The target, a Toprim domain-containing protein from Pseudomonadota: MCHLLKNDKLVQANIGGRKRGCFHIIGDLSDKILICEGFATGASLHEDSGQRVVIAFDAGNLLPVAKNIRDLSPESEIIICGDNDLSGVGQTKAREAALSIGGKILIPPIPGQDWNDVLKGENHNA

The starting binder, a nanobody: QVQLQESGGGLVQAGGSLRLSCAASGSKENILQMGWYRQAPGKQREFVAISFFGGSLYAGSVKGRFTISRDNAKNTVYLQMNSLEPEDTAVYYCNVLVGDPFYWGQGTQVTVSA

A model of the two together, with the target as the first chain:
Amino acid sequence: MCHLLKNDKLVQANIGGRKRGCFHIIGDLSDKILICEGFATGASLHEDSGQRVVIAFDAGNLLPVAKNIRDLSPESEIIICGDNDLSGVGQTKAREAALSIGGKILIPPIPGQDWNDVLKGENHNA
Amino acid sequence: QVQLQESGGGLVQAGGSLRLSCAASGSKENILQMGWYRQAPGKQREFVAISFFGGSLYAGSVKGRFTISRDNAKNTVYLQMNSLEPEDTAVYYCNVLVGDPFYWGQGTQVTVSA
């Protein structure tokens, strides 16, 4: 299930989760809003922080989603929780999204990780 | 170019407490995130806690025992470690994000004896 902002109203879209400006919300309204790419990352962020989390589905959608969330929540503190992927795309897209809306970024400092990796402590004993 | 000064490590018995500090200096920009990672001998560096505008996140293994806090006026992050266990023994590294690059501290040793 995917949401879009249309004429400043939240609408439901029947889209497979990877669409321009389409997002999914986890959790109730909170003081801060976290925006991230993946469902697993979003679930972990919400579970740990208790804050509302918005899932953008991929890095390229962070900017349009951030703009939609800022339109819905003009006064909220918005934090873009980006991936630290080896290509640098996750960091770059998160930074662009945050700058466009006067928000903040949150990036795992170890290359190759997303916040789900960090919070779950995925450690393979192999 | 940011300089990080860590302190507060040491030797403590299991069940004890320590408070780590990391002061950042030399930044002309606001520090976006500050946190703690740790590395035990023979293991990869792992997440402990991070403080950011609007909240904090914790590794599952320390949640409820460790508390991160930040003094933005001093650009200093703290880690209050309670109910310490031998498996918390590690070098604890401060980490900050300012603009583009991440900065790492030199680390402070925490040793928890049984």

The site centered on a hydrophobic stretch of the target from Ile105 to Ile110, with Ile79 on a strand and Trp115 on a helix nearby. The target's charged Asp48, Arg95 and Lys104 bordered it. Numbering is sequential along each chain, not by an antibody scheme. All structures and outcomes were computed, not measured in experiments.

## Candidate 1

Leu97→Val/Phe102→Met gave a large predicted loss against the starting design. In CDR3, Leu97 had rested on target Ile105, and Phe102 had covered target Ile107, Pro108 and Pro109. The altered binder could not be placed reliably, so its contacts and the role of each replacement remained unknown.

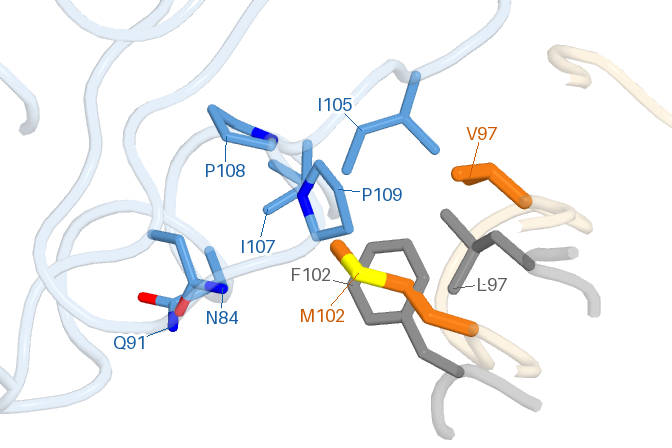
Leu97→Val/Phe102→Met near target Ile105, Ile107 and Pro109, with old side chains gray, new ones orange and target residues blue. In every panel, a dashed line is a polar contact in that particular model; the discussion ignores those that don't recur across predictions.

## Candidate 2

Asp100→Gly left the prediction essentially unchanged. The aspartate had only grazed target Arg95, whereas glycine hydrogen-bonded to it through the backbone, and binder Leu97 reached target Ile107. These additions brought no evident benefit, and the starting design remained the current lead.

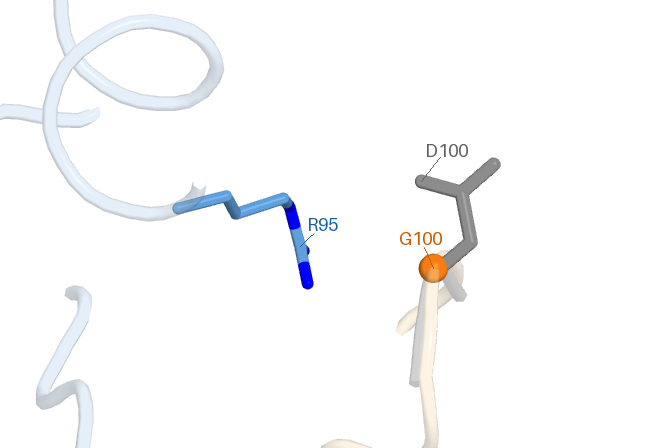
Asp100→Gly beside target Arg95.

## Candidate 3

Leu32→Glu/Phe53→Gly produced a large predicted gain and became the current lead. In CDR1, Glu32 kept leucine's contact with target Ile105 and added a salt bridge to target Arg95. In CDR2, Gly53 largely withdrew from target Glu77 and Lys104, charged neighbors that may have suited a phenyl ring poorly. Either change, or both, could have helped.

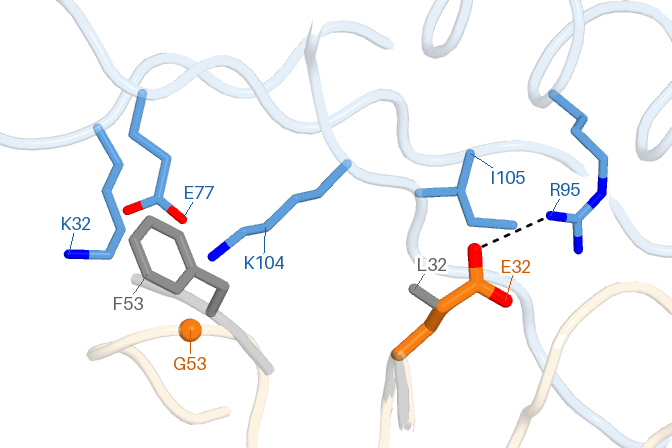
Leu32→Glu/Phe53→Gly with target Glu77, Arg95, Lys104 and Ile105.

## Candidate 4

With Phe52→Leu, the prediction held level, and the replacement was not kept. Leucine lay against target Ile79 and Leu106 as phenylalanine had, suggesting that this patch did not require an aromatic ring. Elsewhere, binder Gln44 gained a hydrogen bond to target Asn123, while binder Glu32 left target Ile105.

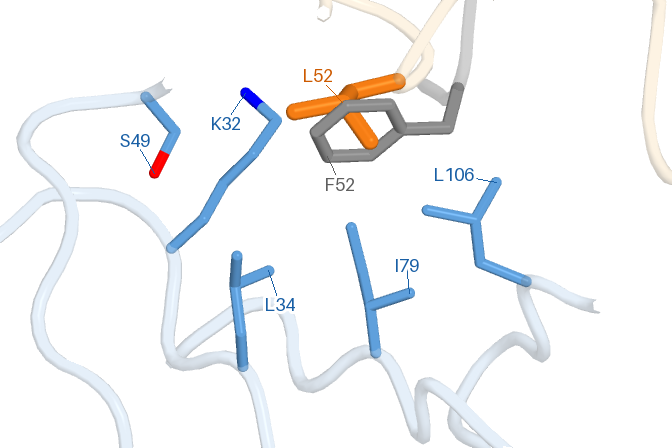
Phe52→Leu beside target Ile79 and Leu106.

## Candidate 5

A large predicted loss followed Leu57→Gly/Ala59→Gly. Leu57 in CDR2 had nestled against target Asp48, Ser49 and Trp115, but glycine scarcely reached Asp48. The binder shifted, losing the contact of its Phe47 with target Trp115 and the hydrogen bonds from its Tyr58 and Lys63 to target Asp48. Position 59 had no stable contact in either form, making the missing leucine the likelier cause, although added flexibility may have contributed.

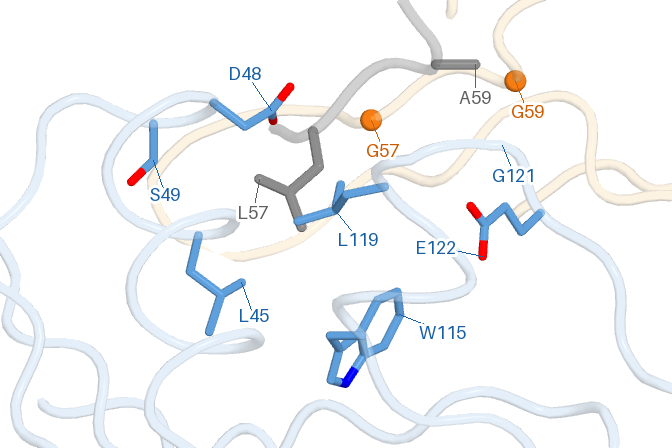
Leu57→Gly/Ala59→Gly near target Asp48, Ser49 and Trp115.

## Candidate 6

Gln33→Tyr/Ala59→Arg brought a large predicted loss. Tyr33 preserved glutamine's contact with target Leu106 and its hydrogen bond to the backbone of target Ile107, and Arg59 newly met target Glu122. However, binder Leu97 and Trp104 lost target Ile105 and Ile110, respectively. The bulkier residues may have disturbed the surrounding fit.

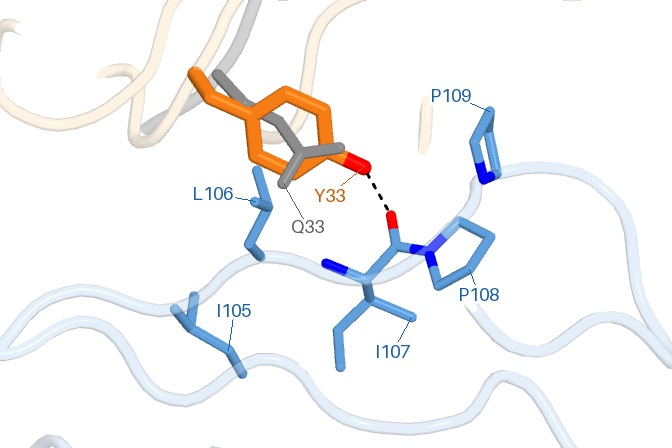
Gln33→Tyr beside target Leu106 and Ile107.

## Candidate 7

For Phe52→Ile/Leu57→Ser, the result was a large predicted loss. Ile52 retained the contacts with target Ile79 and Leu106. Ser57 hydrogen-bonded to target Asp48 but gave up leucine's packing, including that against target Trp115, and binder Tyr58 lost its backbone bond to Asp48. A small polar group seemed a poor substitute for leucine, though Ile52 could have shared the blame.

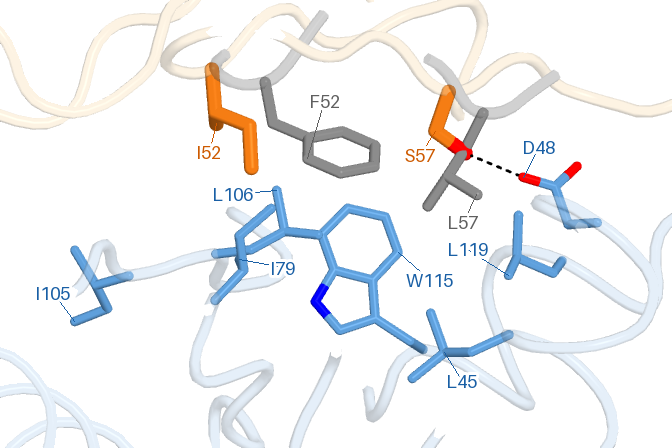
Phe52→Ile/Leu57→Ser with target Asp48, Ile79, Leu106 and Trp115.

## Candidate 8

Phe102→Val yielded a predicted gain and was carried into the current lead. The ring had spanned target Ile107 to Pro109, while valine touched only Pro109. Binder Gln33 now packed against target Ile107 and binder Ile50 against Pro109, although binder Leu97 lost target Ile105. The smaller side chain may have let its neighbors settle closer.

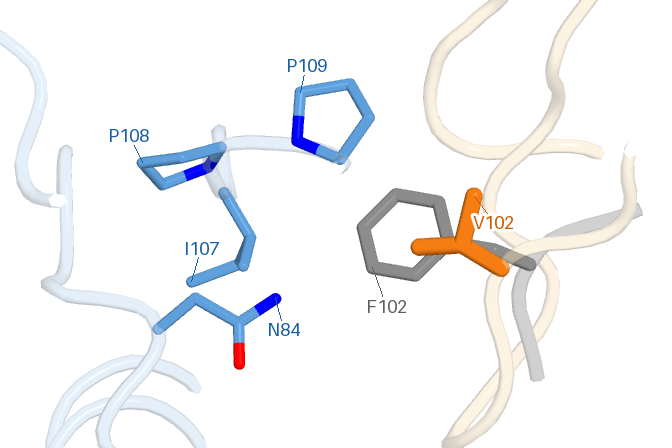
Phe102→Val beside target Ile107, Pro108 and Pro109.

## Candidate 9

Ser56→Asp/Leu57→Ser led to a large predicted loss. Ser57 again formed a hydrogen bond to target Asp48 in place of leucine's packing, here against target Asp48, Trp115 and Leu119. Asp56 lost serine's faint contact with Asp48, perhaps through charge repulsion. Binder Gln33, Phe47 and Ile50 also lost some packing, suggesting a broader loosening.

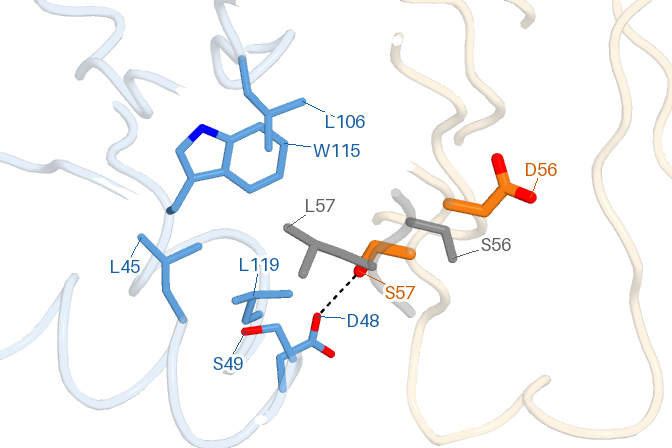
Ser56→Asp/Leu57→Ser near target Asp48, Trp115 and Leu119.

## Candidate 10

Asn95→Thr/Asp100→Glu made no appreciable predicted difference and was not adopted. Threonine sat on target Pro109 as asparagine had, and the longer acid at position 100 still only brushed target Arg95. A new contact between binder Leu57 and target Leu45 brought no evident advantage.

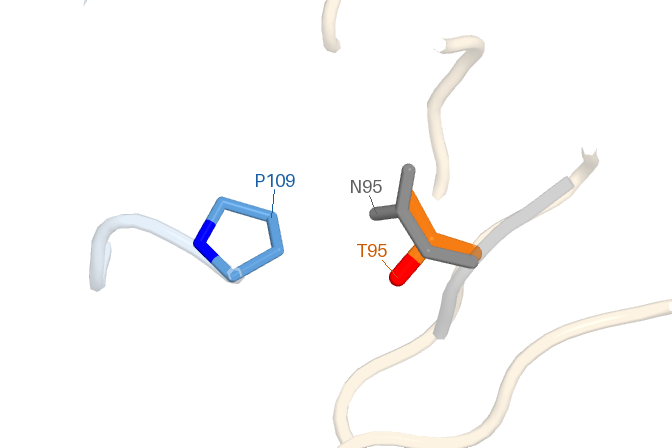
Asn95→Thr beside target Pro109.

## Candidate 11

Gln33→Gly/Tyr58→Leu incurred a large predicted loss. Gln33 had lain against target Leu106 and Ile107 and bonded to the latter's backbone, while the backbone of Tyr58 had bonded to target Asp48. No trustworthy arrangement emerged for the new complex, so removal of the glutamine side chain was only a plausible explanation.

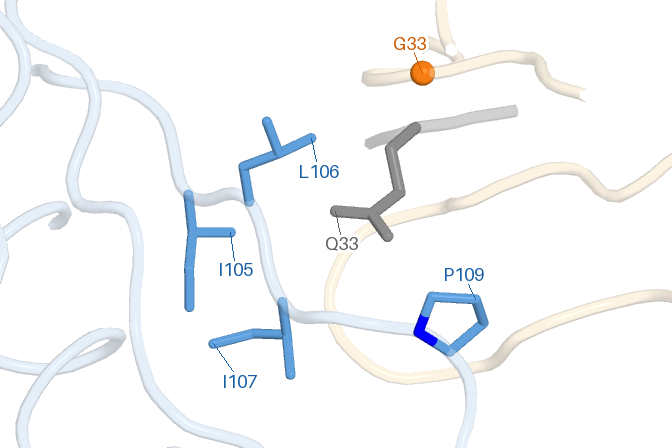
Gln33→Gly near target Leu106 and Ile107.

## Candidate 12

Phe52→Leu/Gly54→Pro came out as a predicted loss. The contacts did not explain it: position 52 still met target Ile79 and Leu106, and position 54 still skimmed target Lys32 and Glu77. Since Leu52 alone had been neutral in an earlier lead, suspicion fell on proline, which restricts the shapes a loop can take.

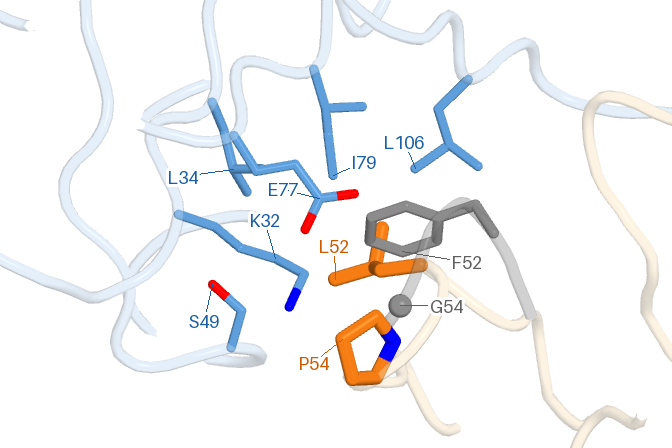
Phe52→Leu/Gly54→Pro with target Lys32, Glu77, Ile79 and Leu106.

## Candidate 13

Gln33→Ser/Gly99→Ala resulted in a large predicted loss. Ala99 kept the backbone hydrogen bond to target Arg95. Ser33, however, lost the bond to target Ile107 and hardly reached target Leu106, while binder Phe47 and Ile50 lost target Leu119 and Pro109, respectively. Serine was probably too short to do glutamine's job.

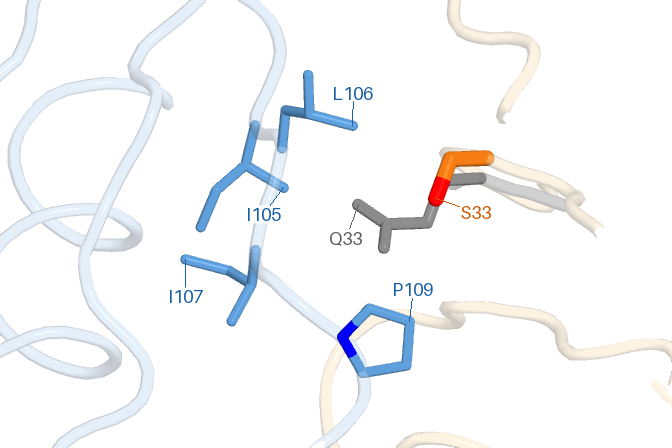
Gln33→Ser beside target Leu106 and Ile107.

## Candidate 14

Phe52→Glu/Gly55→Leu delivered a predicted gain and became the current lead. Position 52 left target Ile79 and Leu106 to lie against target Lys104, a complementary charge, though no salt bridge appeared. Where Gly55 had only grazed target Lys32, leucine packed against target Lys32, Leu34 and Ile79. The pair may have worked together, with Leu55 taking over hydrophobic surface that Phe52 had vacated.

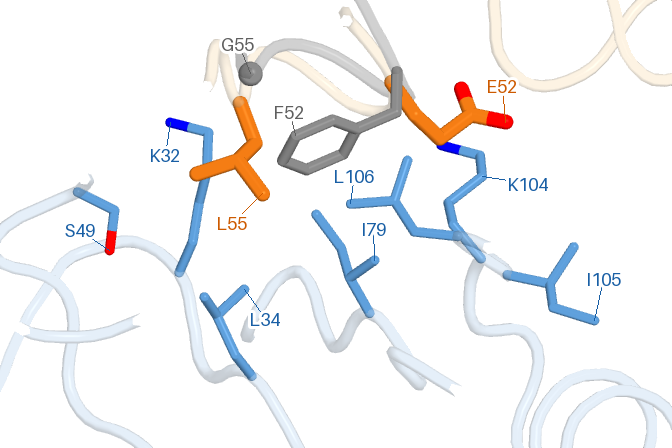
Phe52→Glu/Gly55→Leu with target Lys32, Leu34, Ile79 and Lys104.

## Candidate 15

Glu52→Phe/Gly54→Glu showed a large predicted loss. The restored ring spread across target Ile79 and Lys104 to Leu106, while Glu54, like glycine, scarcely met target Lys32. Binder Glu32 switched its salt bridge from target Arg95 to Lys104, and binder Phe47 lost target Trp115. The ring may have crowded binder Leu55, or the loop may have needed Gly54.

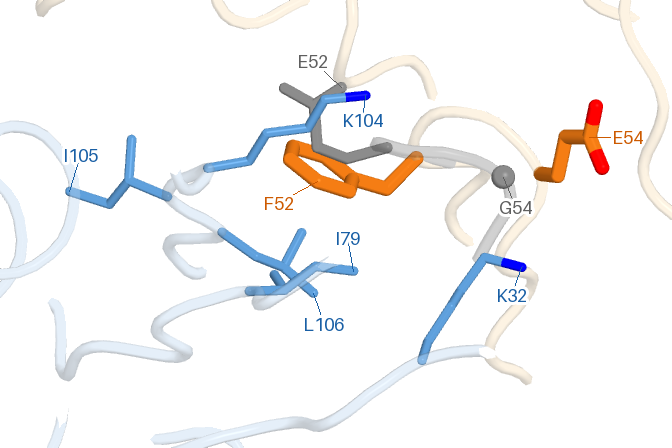
Glu52→Phe/Gly54→Glu near target Lys32, Ile79 and Lys104.

## Candidate 16

From Gly54→Tyr/Leu57→Lys came a large predicted loss. Gly54 had lightly touched target Lys32, and Leu57 had rested on target Asp48 and Trp115. The new complex was too uncertain for its contacts to be read. Burying a charge at 57 and losing flexibility at 54 were both possible causes.

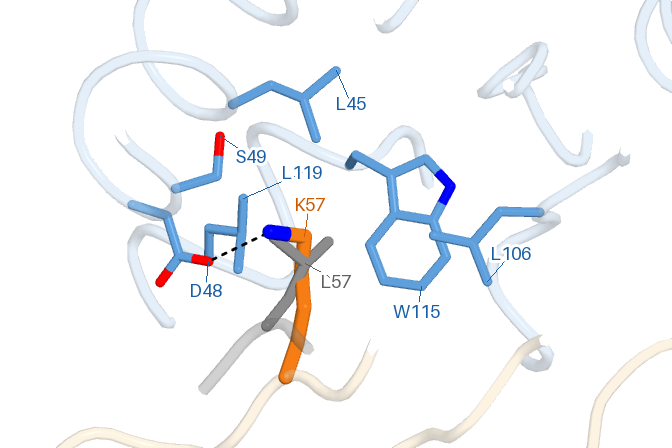
Leu57→Lys near target Asp48 and Trp115.

## The final design and what the predictions favored

Candidate 14 was the best overall, a large predicted gain over the start with a confidently modelled interface. It carried Leu32→Glu/Phe52→Glu/Phe53→Gly/Gly55→Leu/Phe102→Val.

Its sequence: QVQLQESGGGLVQAGGSLRLSCAASGSKENIEQMGWYRQAPGKQREFVAISEGGLSLYAGSVKGRFTISRDNAKNTVYLQMNSLEPEDTAVYYCNVLVGDPVYWGQGTQVTVSA

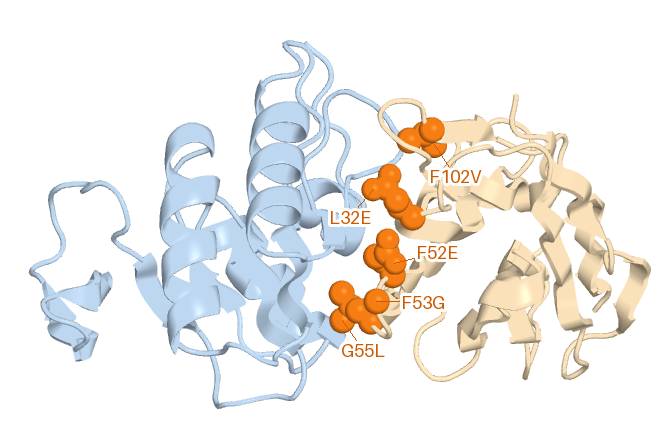
The whole final complex, with the target pale blue, the binder pale orange and side chains that differ from the start as orange spheres.

The predictions favored a hydrophobic center. Binder Tyr37, Val102 and Trp104 gathered around target Pro109, with valine preferred to phenylalanine at 102. Binder Phe47, Ile50 and Leu57 covered target Trp115, and binder Gln33 supplied a polar side chain long enough to reach the backbone of target Ile107.

At the edges, they favored complementary charges: binder Glu32 and Asp100 at target Arg95, binder Lys63 at target Asp48, and binder Glu52 beside target Lys104. The acid at 100 had been dispensable in the starting design. Glu32 was favored together with Gly53, and Glu52 together with a Leu55 that reached target Leu34 and Ile79, so both are best treated as pairs.

The predictions argued against glycine, serine or lysine at binder position 57, against glycine, serine or tyrosine at 33, and against proline, glutamate or tyrosine at 54. Each was tried only alongside another replacement, but the repeated losses supported keeping a hydrophobic leucine at 57, a hydrogen-bonding glutamine at 33 and a flexible glycine at 54.